User: How can a small helical binder cover a patch of exposed nonpolar side chains while accommodating the acidic and basic groups around it? That is the problem at this site on a response regulator receiver domain-containing protein from Dinghuibacter, shown here as what may be a single domain.

Target: MKKVLVIDDEVDFCLLMKQFLQRKGYAVEIAHTLAEGLDKLQEYHPDLVFLDNNLPDGTGWEMAFSLMRLHPKLKINLISAFKNLMTPVDSQQVRVLEKPVSFSALEAYLY

Starting 74-residue minibinder: PLKSIIRRAFRVNGLDPQDERDLLGLADLARSEGSRAWTRAILKQLLAWAEASGVDTDEAKEVIAEIRRLIPQN

The two are predicted to dock like this:
Amino acid sequence: MKKVLVIDDEVDFCLLMKQFLQRKGYAVEIAHTLAEGLDKLQEYHPDLVFLDNNLPDGTGWEMAFSLMRLHPKLKINLISAFKNLMTPVDSQQVRVLEKPVSFSALEAYLY
Amino acid sequence: PLKSIIRRAFRVNGLDPQDERDLLGLADLARSEGSRAWTRAILKQLLAWAEASGVDTDEAKEVIAEIRRLIPQN
Repeated sequence: MKKVLVIDDEVDFCLLMKQFLQRKGYAVEIAHTLAEGLDKLQEYHPDLVFLDNNLPDGTGWEMAFSLMRLHPKLKINLISAFKNLMTPVDSQQVRVLEKPVSFSALEAYLY
Repeated sequence: PLKSIIRRAFRVNGLDPQDERDLLGLADLARSEGSRAWTRAILKQLLAWAEASGVDTDEAKEVIAEIRRLIPQN
């Protein structure tokens, strides 16, 4: 079973994401801060992270750069309200999803 | 009324039918669990998609207003 970690401080969105992903057959963990996300990433060993760019303790963009270096097989979906010049261009590891997130777009990045 | 507003919002705003099917499935779960948090999450997502659609007809505005009225406050 593929494992997903969702790092986003909006509780309602996390609830919805968790249920949607579980219905698609994924194991799902939630974190509401970058710090909590990092702890769970080390314990849960997810195959995929959905990472909001705006978090209480920093930006997802900066965490994504660290994760690319430290976890080369991890797939990272960075969620942003804006396409912006600070996000990486599409790579094999990092993709950017613009808000509001479409379930059909999200599903394309689950493999 | 949750599924009804979902269907109307998707039709009026021309949203992706696959997203409609997924959201209706989540709405069925919300009804079976009786959860206000699930209902709030679904309606907030529906609102976000409707607002982002860019459709500005009177009917689309009515739909957005109705979604806002249905969102539980707690």

Reply: The binder's helix 2 lies against the target's Leu16, Gln19, Phe20 and Phe103, while helix 3 reaches from the target's Asp12 to its Pro100 loop. All structures and binding effects here are computed, and only experiments could confirm them. Each round is compared with the template, the best design so far.

User: What does K44Y do in helix 3?

Reply: It is expected to hurt badly. The binder's Lys44 forms salt bridges with the target's Glu10 and Asp12, and with tyrosine there the complex cannot be modelled reliably. A neutral ring is probably a poor substitute for a flexible, positive side chain beside two carboxylates.

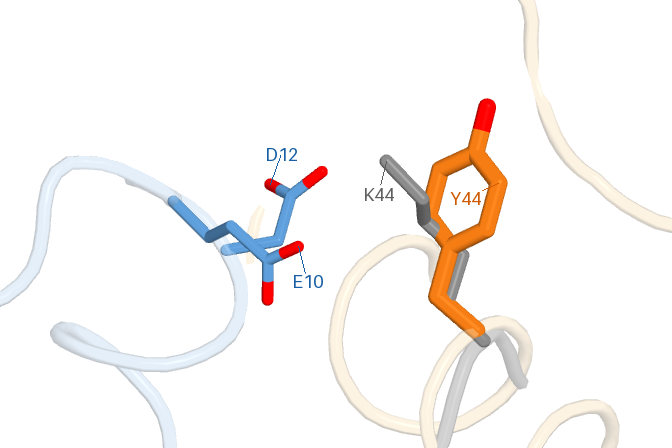
K44Y beside the target's Glu10 and Asp12, with the old side chain gray, the new one orange and target residues blue. Throughout, dashed lines are the polar contacts of just the one model drawn; the description keeps to bonds found in a majority of the models.

User: What about R40Q, A41S and A48N together?

Reply: The predicted effect is strongly negative, and the binder's placement becomes uncertain. In the template, Arg40 pairs with the target's Asp12, Ala41 rests against that same residue, and Ala48 grazes the target's Pro100. Losing the charge is a plausible cause, but the three swaps cannot be separated.

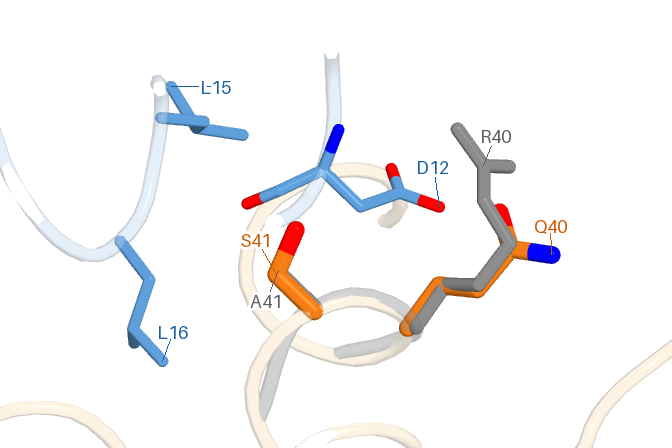
R40Q and A41S, overlaid on the earlier pose, near the target's Asp12, Leu15 and Leu16.

User: And A41K alone?

Reply: This is computed to be highly unfavorable, with no dependable binding arrangement. Another positive charge near the target's Asp12 might seem attractive, but the binder's Ala41 already touches that residue with just a methyl group. There is probably too little room for lysine.

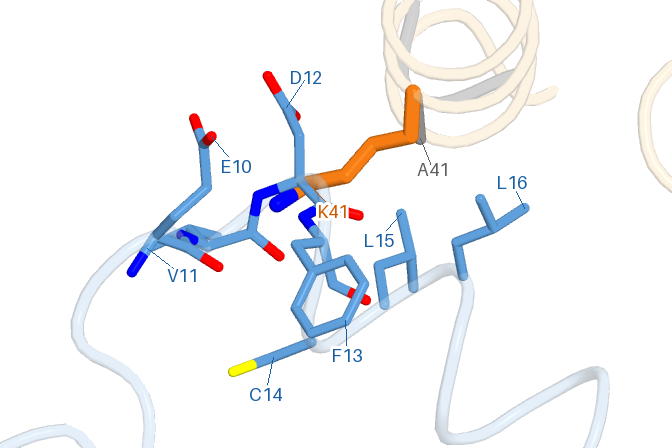
A41K, overlaid on the earlier pose, with target residues Glu10 through Leu16.

User: How does R40L fare?

Reply: It is expected to hurt. Leucine only brushes the target's Asp12, where arginine supplies both packing and a salt bridge. Elsewhere, the binder's Leu26 gains contact with the target's Arg23, and its Trp49 loses packing against the target's Val101. The lost charge pair is the likeliest explanation.

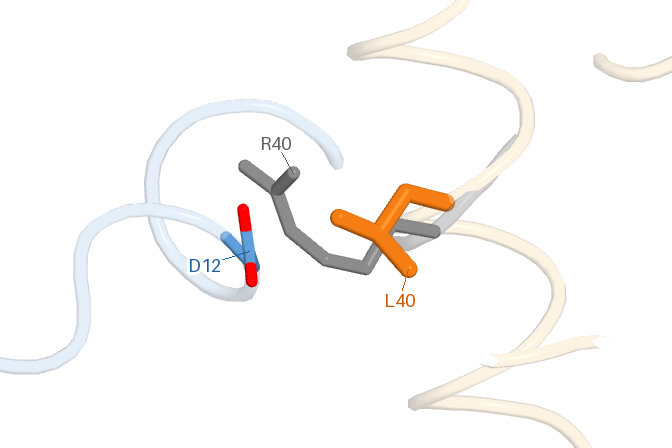
R40L next to the target's Asp12.

User: Suppose D22P, A41E and K44S are combined.

Reply: The predicted effect is severely negative, and no trustworthy complex emerges. The binder's Asp22 normally touches the target's Phe20 and Phe103 and pairs with its Lys24. Proline could disrupt helix 2, Glu41 would put an acid beside the target's Asp12, and Ser44 cannot keep lysine's salt bridges. Any of these could contribute.

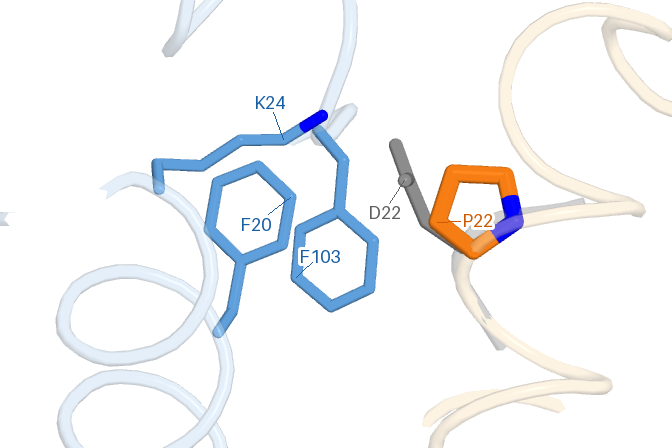
D22P, overlaid on the earlier pose, near the target's Phe20, Lys24 and Phe103.

User: What happens with D19G in helix 2?

Reply: It is expected to hurt a great deal. The binder's Asp19 sits against the target's Ser102 and Phe103 and hydrogen-bonds to the backbone of Phe103 and Ser104. With glycine, the model finds no convincing fit. A carboxylate suits exposed backbone NH groups, whereas glycine offers no side chain and may also loosen the helix.

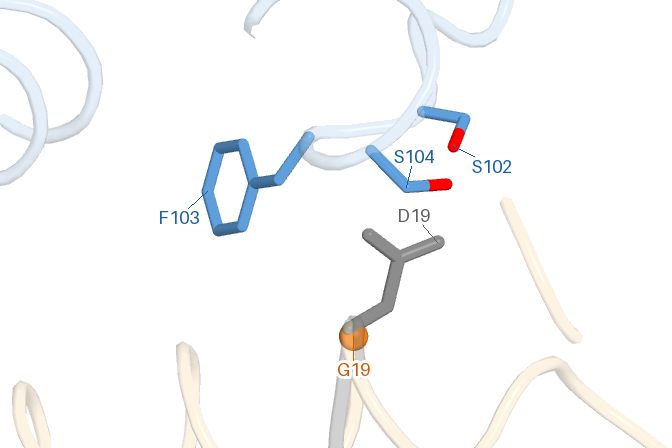
D19G, overlaid on the earlier pose, beside the target's Ser102, Phe103 and Ser104.

User: And D16L, in the preceding loop?

Reply: The predicted effect is essentially neutral, so the template stays. The binder's Asp16 hydrogen-bonds to the target's Ser104, while leucine only skims Ser102 and Ser104. The binder's Asp19 gains a hydrogen bond to that same Ser104, which may compensate.

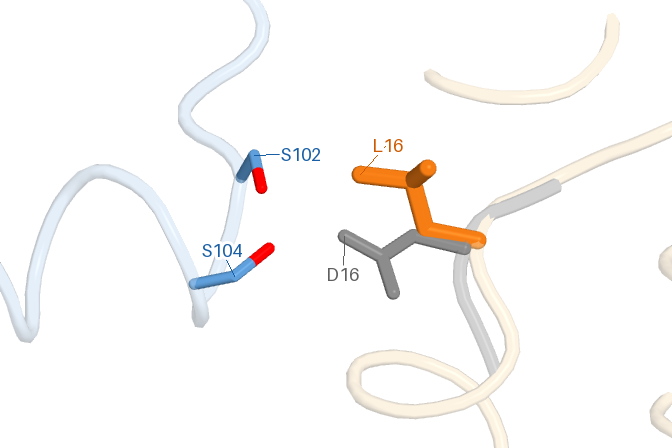
D16L near the target's Ser102 and Ser104.

User: What comes of L23G with K44L?

Reply: The pair is computed to be very unfavorable, leaving the binding geometry unresolved. Glycine removes the side chain with which the binder's Leu23 meets the target's Phe103, and leucine at 44 removes the charge facing the target's Glu10 and Asp12. The latter echoes K44Y, so this round cannot establish how much Leu23 matters.

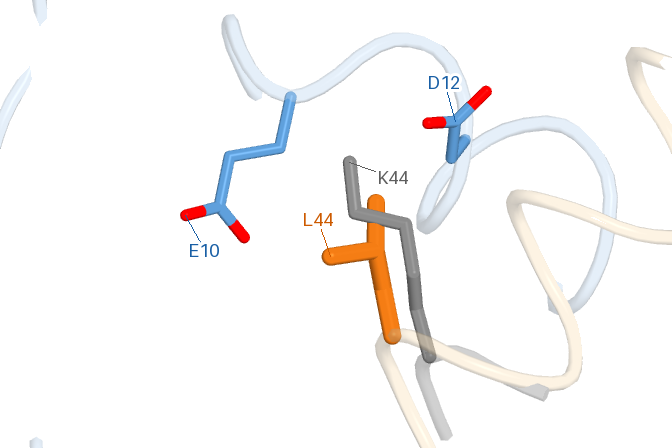
K44L beside the target's Glu10 and Asp12.

User: How about L29Q, farther along helix 2?

Reply: This swap is expected to help, and it enters the template. The binder's Leu29 scarcely reaches the target's Gln19, whereas glutamine hydrogen-bonds to the target's Arg23. The binder's Leu26 also gains packing against that arginine. An amide probably suits this polar rim better than a hydrocarbon with little to cover.

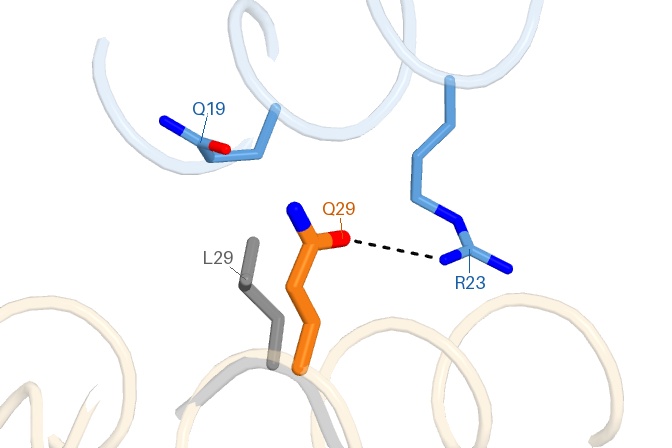
L29Q near the target's Gln19 and Arg23.

User: What do W38F and W49F do in helix 3?

Reply: Together they are computed to be favorable, and both carry forward. At 38, phenylalanine keeps contact with the target's Gln19 but gives up Leu15. At 49, it stays against the target's Pro100, Ser102 and Phe103 but loses both packing and a backbone hydrogen bond to Val101. Meanwhile, the binder's Gln29 gains a hydrogen bond to the target's Gln19. Smaller rings may let the helices settle more comfortably, though the contacts do not clearly explain the gain or assign it to either swap.

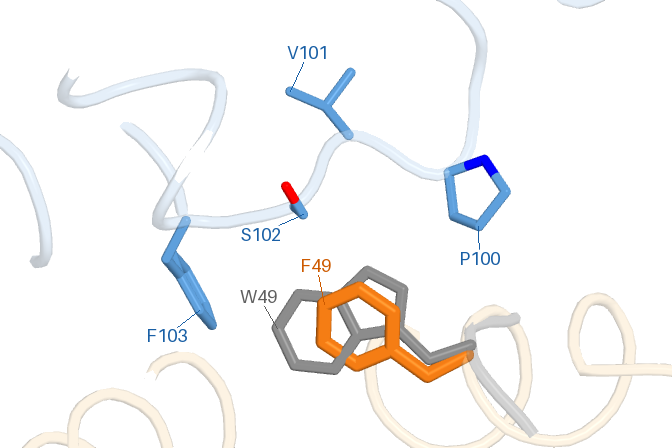
W49F beside the target's Pro100, Val101, Ser102 and Phe103.

User: What about Q18Y, R21K and D22N in helix 2?

Reply: Their predicted effect is positive, and all three join the template. The binder's Gln18 has no lasting target contact, but tyrosine lies against the target's Phe103 and Ser104 and hydrogen-bonds to Glu107. Asn22 keeps aspartate's packing on the target's Phe20 and Phe103, giving up the salt bridge to Lys24 but also removing a like charge near Glu107. Position 21 stays out of steady contact, and the binder's Asp19 loses its bond to the target's Ser104 backbone. Added aromatic packing and reduced repulsion are both plausible reasons, but neither is isolated.

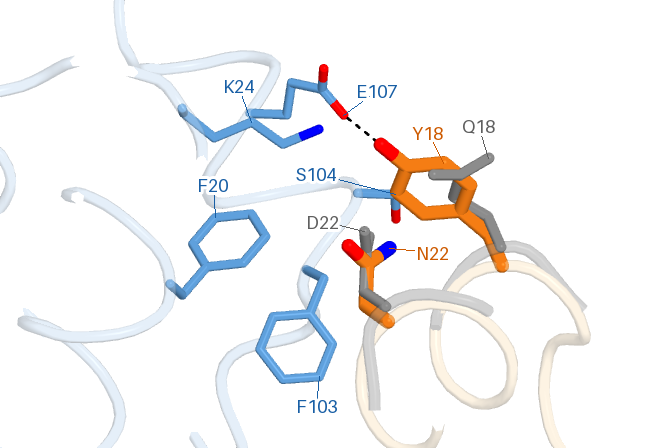
Q18Y and D22N with the target's Phe20, Lys24, Phe103, Ser104 and Glu107.

User: And G25E with I64K?

Reply: They are expected to make little difference, and neither is kept. Glutamate forms a salt bridge with the target's Arg23, which the binder's Gly25 hardly touches. Position 64, in helix 4, has no steady contact either way. An exposed salt bridge may barely repay the cost of displacing water, or the swaps may offset each other.

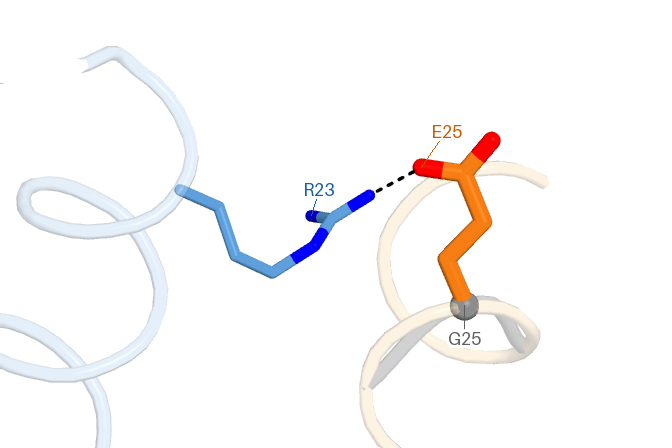
G25E next to the target's Arg23.

User: How do N22W, A41V and F49T fare?

Reply: They are computed to be deeply unfavorable, and the binder has no well-defined position. Tryptophan adds bulk where Asn22 meets the target's Phe20 and Phe103, and valine enlarges the residue against the target's Asp12. Threonine removes the ring that covers the target's Pro100, Ser102 and Phe103. Crowding and lost packing could both be involved.

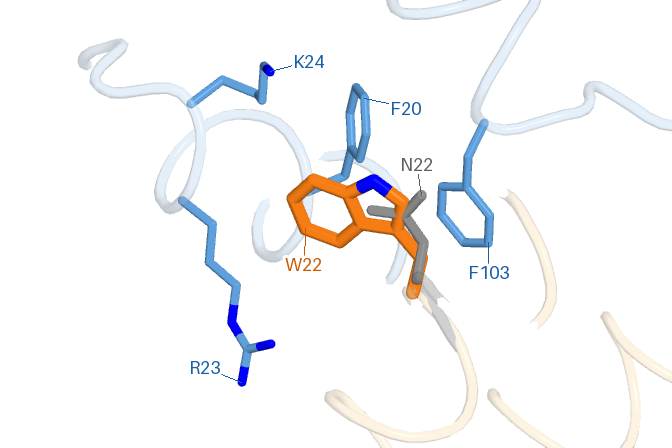
N22W near the target's Phe20, Arg23, Lys24 and Phe103.

User: What follows from D16H, A37G and F38L?

Reply: The predicted effect is about neutral, leaving the template unchanged. His16 loses aspartate's faint contact with the target's Ser104, while Gly37, like alanine, only grazes the target's Asp12 and Leu15. Leu38 touches the target's Leu15 as well as Gln19, suggesting that this position need not be aromatic. The binder's Tyr18 gains a hydrogen bond to the target's Lys24 and its Ala41 reaches the target's Leu16, but its Leu26 loses the target's Phe20.

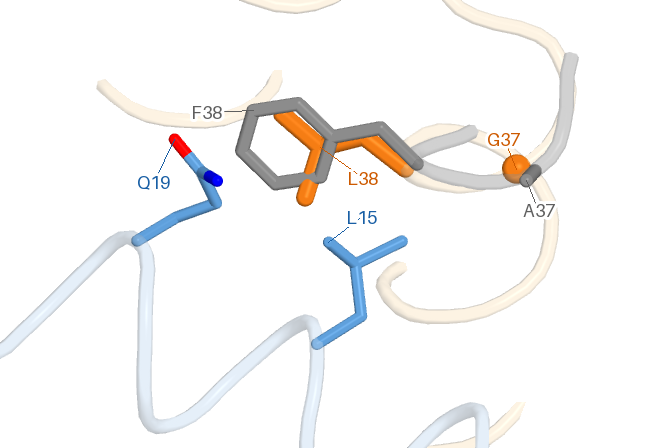
F38L and A37G near the target's Leu15 and Gln19.

User: Consider G25S, F49Y and A52L.

Reply: That combination is expected to hurt. Tyr49 hydrogen-bonds to the target's Val101 backbone and stays on Pro100, but loses phenylalanine's packing on Ser102 and Phe103. Leu52 meets the target's Pro100 as alanine does, and Ser25, like glycine, hardly reaches Arg23. The binder's Tyr18 and Ala48 gain packing on the target's Glu107 and Pro100 respectively, while its Leu26 loses the target's Phe20. Weaker coverage of the target's two phenylalanines may contribute, although Leu26 also leaves Phe20 in the preceding, neutral round.

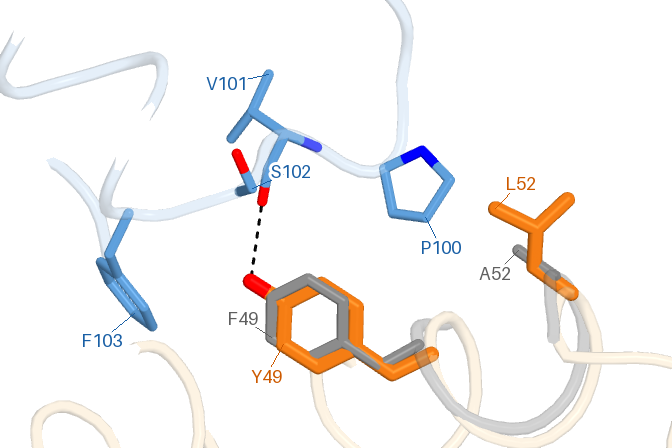
F49Y and A52L beside the target's Pro100, Val101, Ser102 and Phe103.

User: What about D19M with L26M?

Reply: The predicted effect is sharply negative, with no credible docked structure. Methionine cannot replace the hydrogen bond from the binder's Asp19 to the target's Phe103 backbone, which fits the result for D19G. The binder's Leu26 spans the target's Gln19, Phe20, Arg23 and Phe103, but whether methionine alone would serve there remains open.

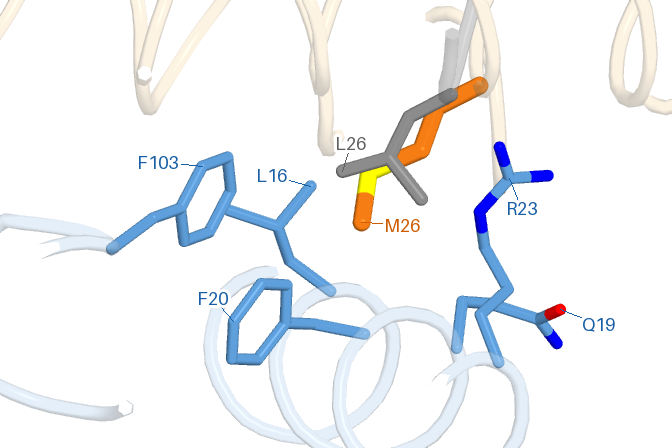
L26M among the target's Leu16, Gln19, Phe20, Arg23 and Phe103.

User: And G25W with F49Q?

Reply: These are expected to hurt greatly. Trp25 rests on the target's Arg23, which glycine only brushes, but Gln49 merely skims the target's Pro100, Val101 and Ser102 and no longer meets Phe103. The binder also loses Leu26's packing on the target's Phe20, Gln29's bond to its Gln19, and Arg40's packing on its Asp12. Removing the ring at 49 may unseat the interface, though the bulky tryptophan could also shift it.

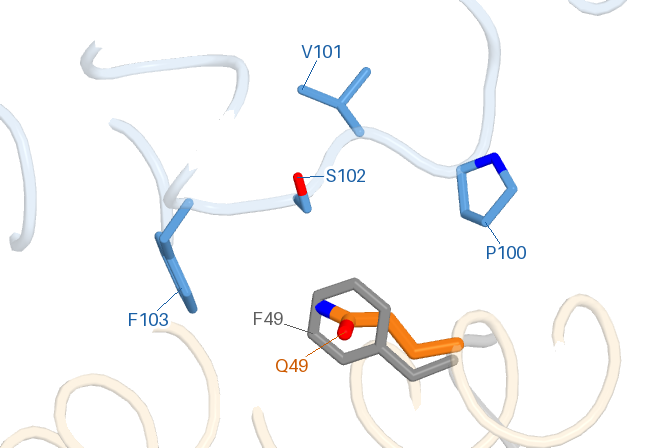
F49Q beside the target's Pro100, Val101, Ser102 and Phe103.

User: Which design comes out best overall?

Reply: The template carrying Q18Y, R21K, D22N, L29Q, W38F and W49F. Its predicted binding is far better than that of the starting design, and its interface is modelled with confidence.

Final sequence: PLKSIIRRAFRVNGLDPYDEKNLLGLADQARSEGSRAFTRAILKQLLAFAEASGVDTDEAKEVIAEIRRLIPQN

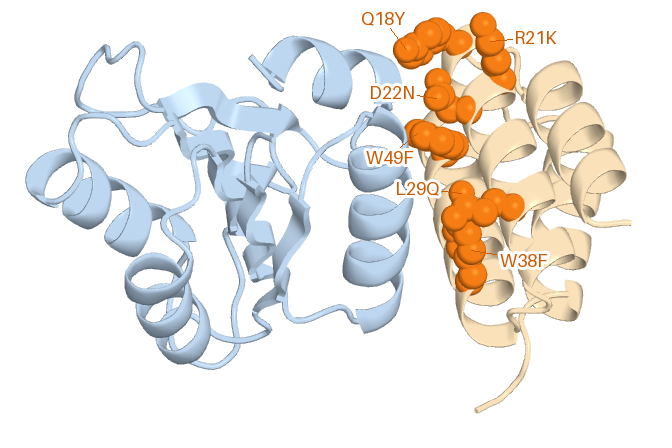
The final complex, with the target pale blue, the binder pale orange and side chains that differ from the start as orange spheres.

User: So what does this target want from a binder?

Reply: The predictions favor a nonpolar center held between polar anchors. The binder's Tyr18, Asn22, Leu23, Leu26 and Phe49 gather around the target's Phe103, with Phe49 and Ala52 also covering its Pro100. The binder's Gln45 touches the target's Leu16 and hydrogen-bonds to its Val101 backbone. On one side, the binder's Asp19 supplies a carboxylate to the target's Phe103 backbone. On the other, its Arg40 and Lys44 offer positive charges to the target's Asp12, with a small Ala41 between them.

At the rim, the favored design has glutamine at binder position 29 and a neutral amide at 22. Position 38 appears to accept phenylalanine or leucine, and position 16 is tolerant. The models argue against removing the charges at 19, 40 or 44 and against enlarging 41. With less certainty, since those swaps come in combinations, they also discourage replacing the ring at 49 with a smaller polar side chain.